# Fitting an antibody to an acidic face of an ACT domain

This site posed the problem of covering hydrophobic side chains without leaving the glutamates beside them short of polar partners or water. It lay across a helix, the neighbouring strands and their connecting loops in the ACT domain of Arabidopsis thaliana chloroplastic D-3-phosphoglycerate dehydrogenase 2. All structures and outcomes here came from computation, and no affinity was measured.

Target sequence: LILCRQVDQPGMIGQVGNILGEQNVNVNFMSVGRTVLRKQAIMAIGVDEEPDNKTLERIGGVSAIEEFVFLKL

Starting antibody Fv: VH: QVQLQESGGGLVQPRGSLKLSCAASGFTFSDAFMNWVRQAPGKGLEWVARIDPKDYNYATYYADSVRDRFTISRDDSQSMLYLQMNNLKTEDTGIYYCVRSFKALPISYWGQGTTLTVSS VL: DIQLTQSPSSLAVSAGEKVTMNCKSSQNLSGGLFGNNLLAWYRQKPGQSPKLLIYWASRRGSGVPDRFTGSGSGTDFTLTISSVQAEDLAVYYCKQDINLMTFGGGTKLEIK

In silico complex, binder last:
Amino acid sequence: LILCRQVDQPGMIGQVGNILGEQNVNVNFMSVGRTVLRKQAIMAIGVDEEPDNKTLERIGGVSAIEEFVFLKL
Amino acid sequence: QVQLQESGGGLVQPRGSLKLSCAASGFTFSDAFMNWVRQAPGKGLEWVARIDPKDYNYATYYADSVRDRFTISRDDSQSMLYLQMNNLKTEDTGIYYCVRSFKALPISYWGQGTTLTVSS
Amino acid sequence: DIQLTQSPSSLAVSAGEKVTMNCKSSQNLSGGLFGNNLLAWYRQKPGQSPKLLIYWASRRGSGVPDRFTGSGSGTDFTLTISSVQAEDLAVYYCKQDINLMTFGGGTKLEIK
Repeated sequence: LILCRQVDQPGMIGQVGNILGEQNVNVNFMSVGRTVLRKQAIMAIGVDEEPDNKTLERIGGVSAIEEFVFLKL
Repeated sequence: QVQLQESGGGLVQPRGSLKLSCAASGFTFSDAFMNWVRQAPGKGLEWVARIDPKDYNYATYYADSVRDRFTISRDDSQSMLYLQMNNLKTEDTGIYYCVRSFKALPISYWGQGTTLTVSS
Repeated sequence: DIQLTQSPSSLAVSAGEKVTMNCKSSQNLSGGLFGNNLLAWYRQKPGQSPKLLIYWASRRGSGVPDRFTGSGSGTDFTLTISSVQAEDLAVYYCKQDINLMTFGGGTKLEIK
């Protein structure tokens, strides 16, 4: 499970989805919702494999992502 | 894959000036938070300055020890980071590292460093 | 400013021994909505730049051997090397990124 807190702007799902796809990480669910006041969103992404450090670094390199975590459930 | 190469270090007299450069590759430079970190001979690491990426309006931040003497800048079209250093003091002697940092990750990538010696 | 205090400042051990070193922060480093610990550990071998060992307090960086383990949360953090090797001769730094980057004073590890 990946959780992101991010600036609410176009293209965020696409950017993270491309990173995951390029690293062959399958997404089993995705949800995005505005959970704080204006201009922020929370994205939750279920993944079939634990992302490697390169994948996590690429996600963190998206400047609009202000906080994220990977949780092993 | 991430590469940071510093250059422009050397021997300078007190009150002199020098400009450091850092060539970056292997990541989207315009999205990156960029820093200079220094290390005096036999001492620990000291953060010097940060410049934010374009989406954060290129905001700049400086350690108190260098404020008003050093200027951090960047050229996103050439993937270059700079540090203009004026009114140099012997205390500025050390290795200067180009450092990429992240907003959501407590990691950083380091160059090899370039050495500045301030001596009369 | 967030101050990081490392202990011990130096130690010497034999190859194969277990080593533990500590980093204490003046402020809580677990923040934000998800409570991530924004602390990393770096190893600086003689004559080299610092290299990442651990981030998020406990996650190993790429290519980092599993003998390196990070633990702790909030203000108290520990780096453990389960079986020290000769190549581990270095200074170890903790670093925080909640606000402007700051570093601990370092722990120098020597191999007898």

Binder residues carry H: or L: for the heavy or light chain, and target residues have no prefix. Numbering runs sequentially along each chain. Every round mutated the best design so far, called the template, and was compared with it.

At the start, CDR-H3 lay against target E57, G60, G61 and the stretch from I65 to F68, while CDR-H2 reached S63. CDR-L1 met the strands around E67, and CDR-L2 faced the region from E50 to L56, with L:W56 resting on L56 and F68.

## 1. H:104, L:34 and L:59

The mutations were A to V at position H:104, F to M at L:34 and R to I at L:59. The variant came out far behind in the prediction.

H:A104 had packed against I65, E67 and F68, and L:F34 had covered L3 to R5 and E67 to V69. L:R59 had made a salt bridge with E50 and hydrogen bonds to N53 and the P51 backbone, which isoleucine cannot reproduce. No reliable pose emerged, so the cause remained unresolved.

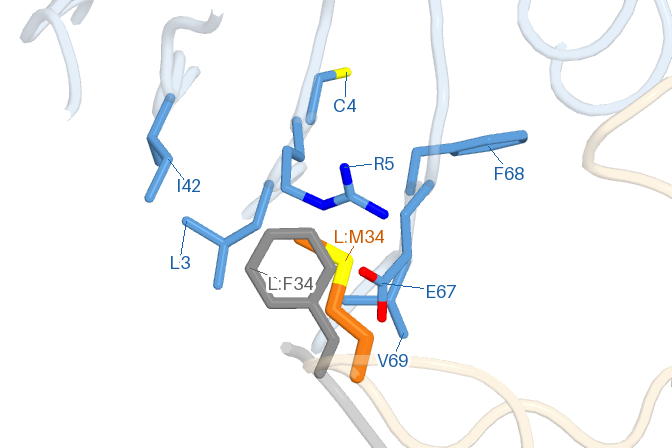
F to M at L:34 near target L3, R5 and E67 to V69, with the old side chain gray, the new one orange and target residues blue. Dashes in these pictures mark polar contacts in a single prediction; the description keeps to bonds found in a majority of the models.

## 2. H:56, H:104 and L:61

Together, Y to W at position H:56, A to R at H:104 and G to I at L:61 were predicted to weaken binding.

Tryptophan still lay against S63 but lost the tyrosine's hydrogen bond to its backbone. H:R104 reached E66 and E67, gave up I65 and F68, and came close to the like-charged R5. L:61 only grazed N53 in either form. Charge repulsion and lost packing were plausible causes, though neither was tested alone.

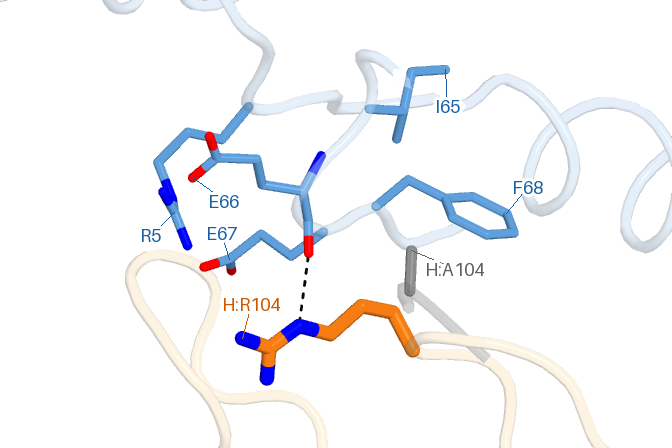
A to R at H:104, with target R5 and I65 to F68.

## 3. H:107, L:34 and L:36

This round combined I to Y at position H:107, F to K at L:34 and N to Y at L:36. Predicted binding was essentially unchanged, and the template stayed.

Lysine gave up nearly all of L:F34's broad contact with the strands. L:Y36 lost the hydrogen bond to the F68 backbone but bonded to E67, and H:Y107 added a hydrogen bond to the existing packing on E57. The tyrosines, able both to cover a glutamate and to donate to it, may have offset the missing phenylalanine.

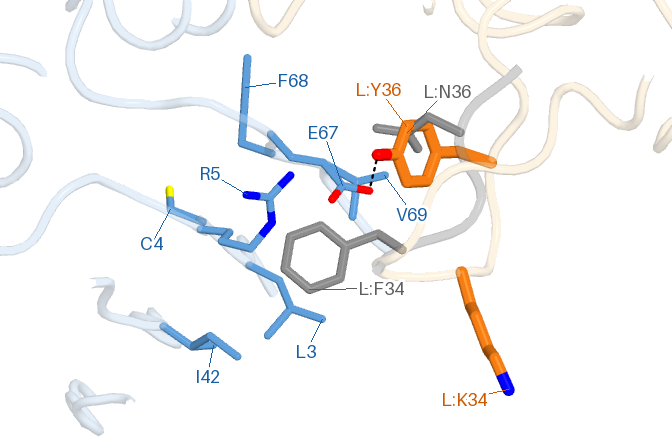
F to K at L:34 and N to Y at L:36, with target L3, R5 and E67 to V69.

## 4. H:33, H:103 and H:104

With F to Y at position H:33, K to R at H:103 and A to L at H:104, the design was predicted to bind more weakly.

Neither residue at H:33 made steady contact. H:R103 only brushed E66, where lysine had packed, and H:L104 kept E67 but lost I65 and F68. Neighbouring H:L105 also left E57 and G60, suggesting that the added bulk had displaced the loop.

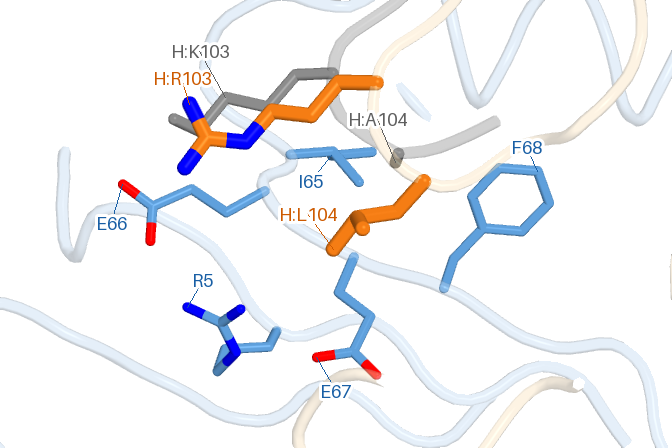
A to L at H:104 and K to R at H:103, with target I65 to F68.

## 5. H:55, L:60 and L:61

The mutations D to Y at position H:55, R to P at L:60 and G to L at L:61 left the prediction about level.

H:Y55 exchanged a hydrogen bond with S63 for packing on V7 and a bond to the K39 backbone. Proline preserved the main-chain bond from L:60 to N53, and L:L61 reached E57. However, H:Y56 lost its bond to S63 and H:Y109 its bond to E57. Gains and losses apparently cancelled, and the template was retained.

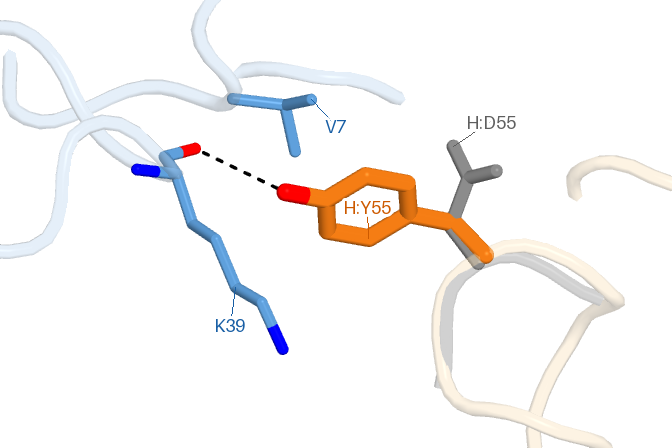
D to Y at H:55 beside target V7 and K39, with the old binder laid onto the new pose.

## 6. H:103, H:104 and L:55

Next came K to H at position H:103, A to K at H:104 and Y to L at L:55. This combination fell behind in the prediction.

Histidine made only glancing contact with I65 and E66. H:K104, like arginine and leucine before it, lost I65 and F68, and it formed no salt bridge despite touching E67. At framework position L:55, leucine lost tyrosine's hydrogen bond and most of its packing with N53. Either region could have accounted for the decline.

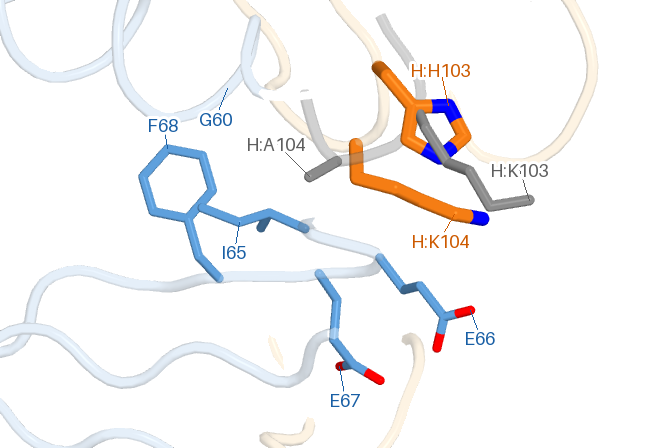
A to K at H:104 and K to H at H:103, with target G60 and I65 to F68.

## 7. H:56

On its own, Y to P at position H:56 made no appreciable difference to predicted binding and was not carried forward.

Proline lost both the packing and the hydrogen bond at S63. H:D55 also released S63, and H:A104 lost I65. That these losses were tolerated suggested that the S63 loop contributed little.

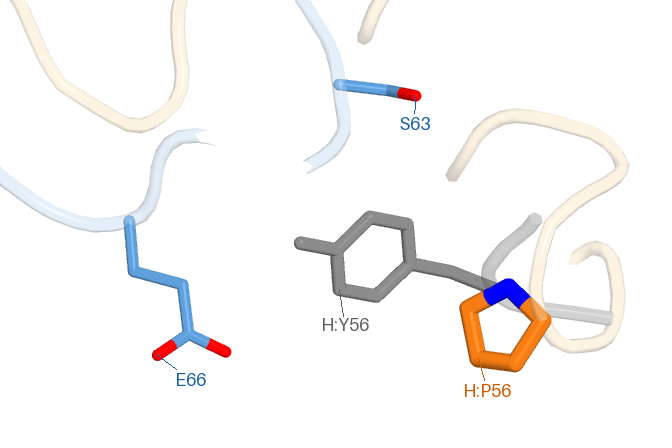
Y to P at H:56, with target S63 and E66.

## 8. H:102, H:105 and H:109

Changing F to L at position H:102, L to G at H:105 and Y to L at H:109 was predicted to weaken binding greatly.

H:F102 had covered G60 and G61, H:L105 had spanned E57, G60 and F68, and H:Y109 had hydrogen-bonded to E57. The variant yielded no dependable pose. Glycine removed a hydrophobic side chain and leucine removed a hydroxyl donor, so CDR-H3 may have lost too much of its hold on the helix at once.

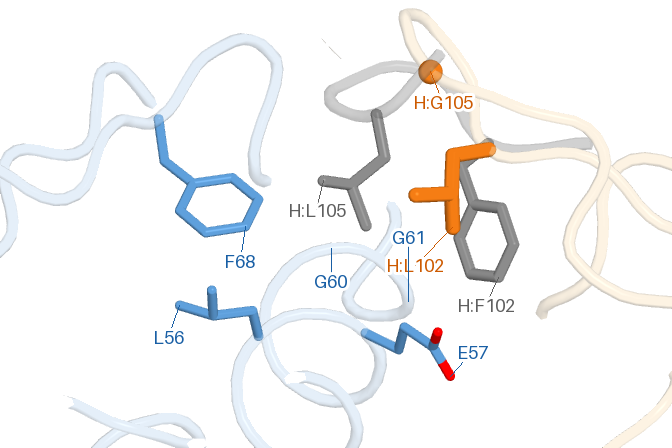
L to G at H:105 and F to L at H:102 near target E57, G60, G61 and F68, with the variant laid onto the earlier pose.

## 9. H:103

The single mutation K to R at position H:103 came out level with the template in the prediction and was set aside.

Arginine kept lysine's packing on E66 and added a salt bridge, which may have gained little over hydration of the separate charges. This result shifted suspicion for round 4 toward H:L104.

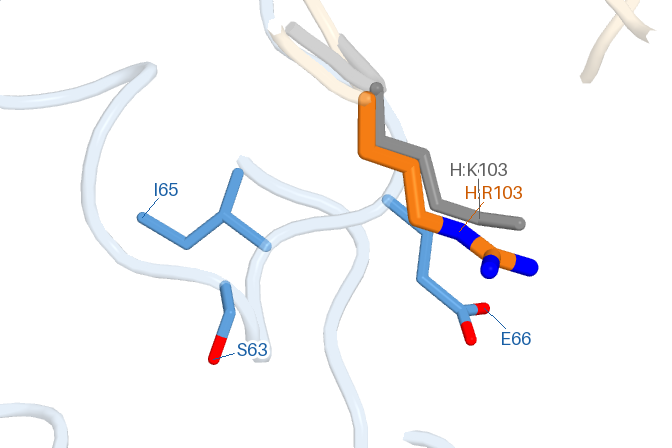
K to R at H:103, with target S63, I65 and E66.

## 10. L:33

After L to G at position L:33, predicted binding held steady, and the template again stood.

Packing against I42 disappeared with the side chain, but the main-chain hydrogen bond to E67 survived. The leucine therefore seemed dispensable.

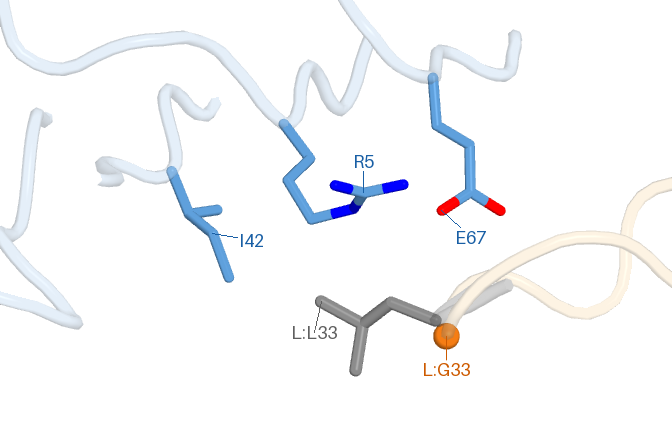
L to G at L:33, with target R5, I42 and E67.

## 11. L:31

Replacing G with Y at position L:31 was predicted to strengthen binding, and the variant became the template.

Glycine had scarcely reached E67, whereas tyrosine packed against it. An aromatic ring can cover a glutamate's methylene groups while leaving its carboxylate accessible, which may explain the gain. L:L33 lost I42, a contact that had already appeared expendable.

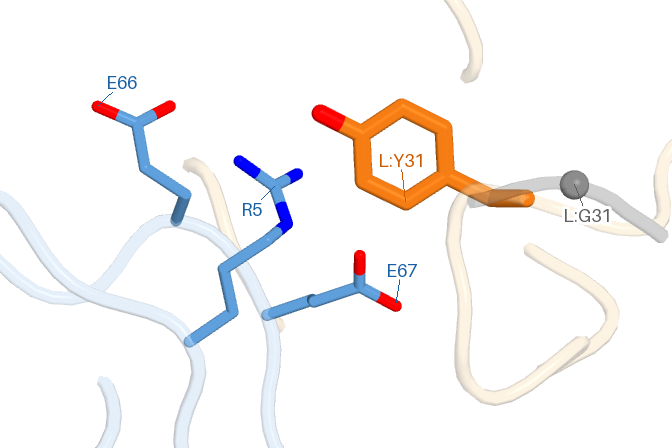
G to Y at L:31, with target R5, E66 and E67.

## 12. L:98

The prediction was indifferent to I to V at position L:98, so isoleucine was kept.

Neither side chain at this CDR-L3 position touched the target consistently, and removing a methyl group evidently mattered little there.

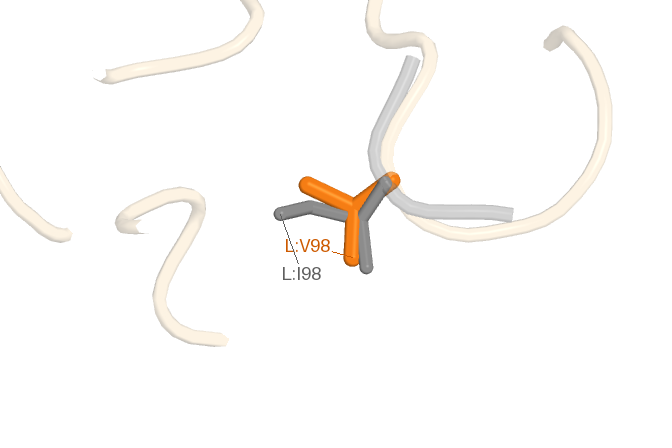
I to V at L:98, with no target residue close enough to be drawn.

## 13. L:59

With R to K at position L:59, the design was predicted to bind about as tightly as the template, which remained in place.

Lysine still packed on L56 but lost the E50 salt bridge and the hydrogen bonds to P51 and N53. That polar network apparently added little, at least when a long, positive side chain remained.

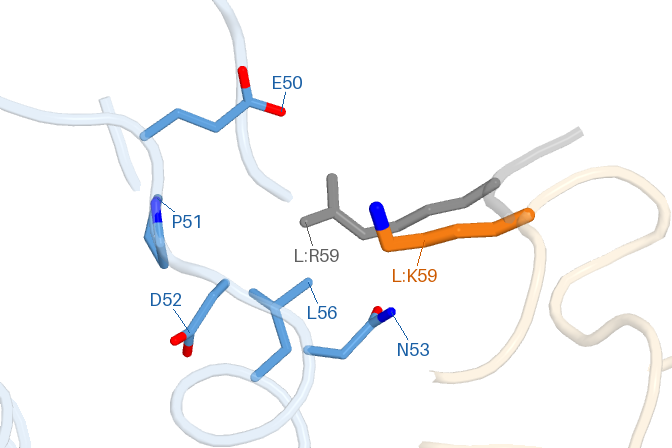
R to K at L:59, with target E50 to N53 and L56.

## 14. H:102, H:104 and H:106

This round introduced F to L at position H:102, A to T at H:104 and P to S at H:106. It came out ahead in the prediction, and all three mutations entered the template.

In the preceding template, H:F102 had touched E57, G60 and G61; leucine kept only E57. H:T104 retained alanine's contacts with E67 and F68 and added E66. H:106 stayed out of steady contact, while H:L105 traded G60 for L56. H:Y56 and H:K103 both released E66.

A compact, polar threonine may have suited the acidic strand, and removing proline may have let the loop resettle, but no mutation could be credited separately. H:L102 had also appeared in round 8, making the other mutations there the likelier culprits.

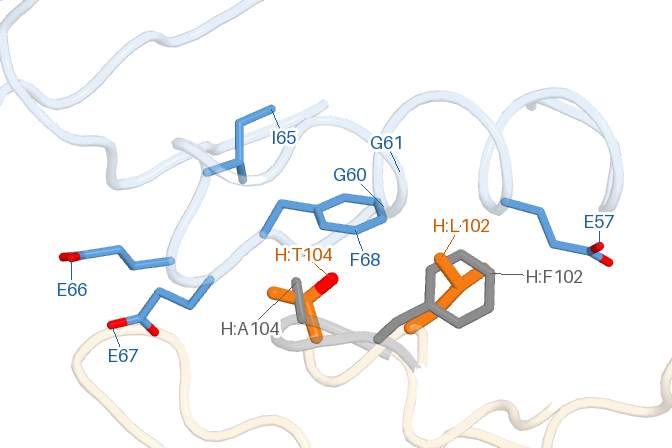
A to T at H:104 and F to L at H:102, with target E57, G60, G61 and E66 to F68.

## 15. L:34, L:36 and L:55

The set of F to M at position L:34, N to D at L:36 and Y to M at L:55 was predicted to bind far more weakly.

L:M34 kept much of the strand packing but lost F68 and the main-chain bond to E67. L:D36 still touched V69 but no longer bonded to the F68 backbone, and it brought negative charge to an acidic face. L:M55 packed on N53 without tyrosine's hydrogen bond. Unlike round 3, no new bonds replaced those lost, which may explain the contrast.

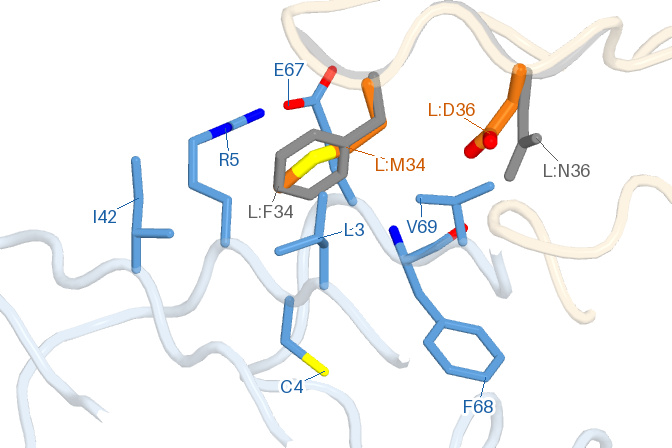
F to M at L:34 and N to D at L:36, with target L3, R5 and E67 to V69.

## 16. H:33, L:39 and L:99

Combining F to Y at position H:33, L to F at L:39 and N to S at L:99 produced no clear change in predicted binding.

None of these positions held the target before or after. H:Y56 regained a hydrogen bond to E66 without evident benefit, and the template was kept.

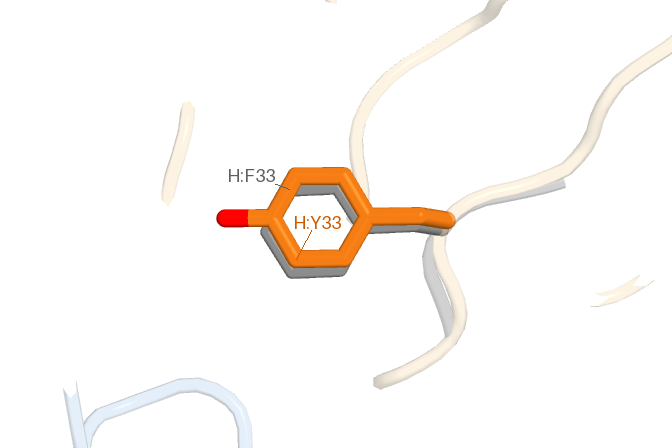
F to Y at H:33, with no target residue near enough to be drawn.

## 17. L:39

Tested alone, L to F at position L:39 also tied with the template in the prediction and was not adopted.

The larger ring made no more lasting contact with the target than leucine had, consistent with round 16.

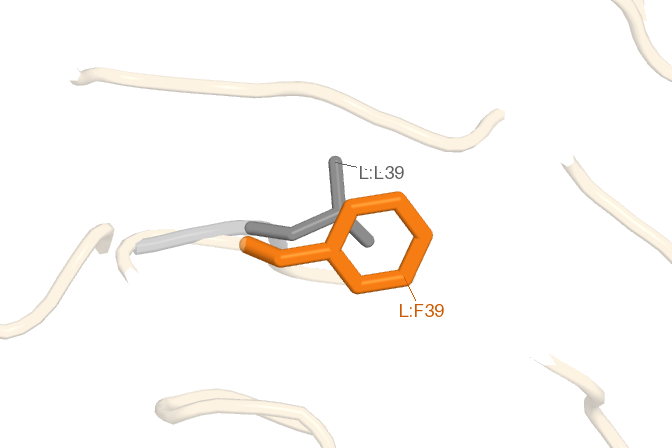
L to F at L:39, with no target residue in drawing range.

## The resulting design and what this target wants

The best design came from round 14 and carried L:Y31, H:L102, H:T104 and H:S106. It came out far ahead of the start in the prediction, although its modelled interface was only moderately confident.

Final sequence: VH: QVQLQESGGGLVQPRGSLKLSCAASGFTFSDAFMNWVRQAPGKGLEWVARIDPKDYNYATYYADSVRDRFTISRDDSQSMLYLQMNNLKTEDTGIYYCVRSLKTLSISYWGQGTTLTVSS VL: DIQLTQSPSSLAVSAGEKVTMNCKSSQNLSYGLFGNNLLAWYRQKPGQSPKLLIYWASRRGSGVPDRFTGSGSGTDFTLTISSVQAEDLAVYYCKQDINLMTFGGGTKLEIK

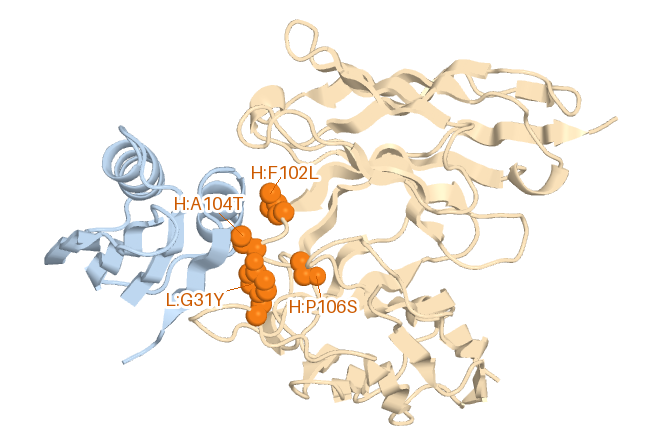
The whole final complex, with the target pale blue, the binder pale orange and side chains differing from the start as orange spheres.

The predictions favored close coverage of the E67 to V69 strand and the helix at L56 and E57. Tyrosine at L:31, against E67, was the only individually demonstrated gain. H:104 appeared to need a small side chain that kept contact with F68, such as alanine or threonine. Every variant with arginine, lysine or leucine there fell behind, as did the one with valine, always alongside other mutations.

The favored design also kept hydrophobic H:L105 and L:W56 over L56 and F68, aromatic L:F34 across the strands, and hydrogen-bonding side chains at L:36, L:55 and H:109, facing the F68 backbone, N53 and E57 respectively. These assignments were less certain: L:W56 was never varied, the others changed only in groups, and lysine at L:34 was tolerated alongside new tyrosines.

The predictions argued against bulk at H:104 and against stripping several packing contacts and hydrogen bonds without replacement, and they gave reason for caution over an acid at L:36. They showed little reward for a salt bridge to E50 or E66, for contact with S63 or I42, or for conservative mutations away from the interface.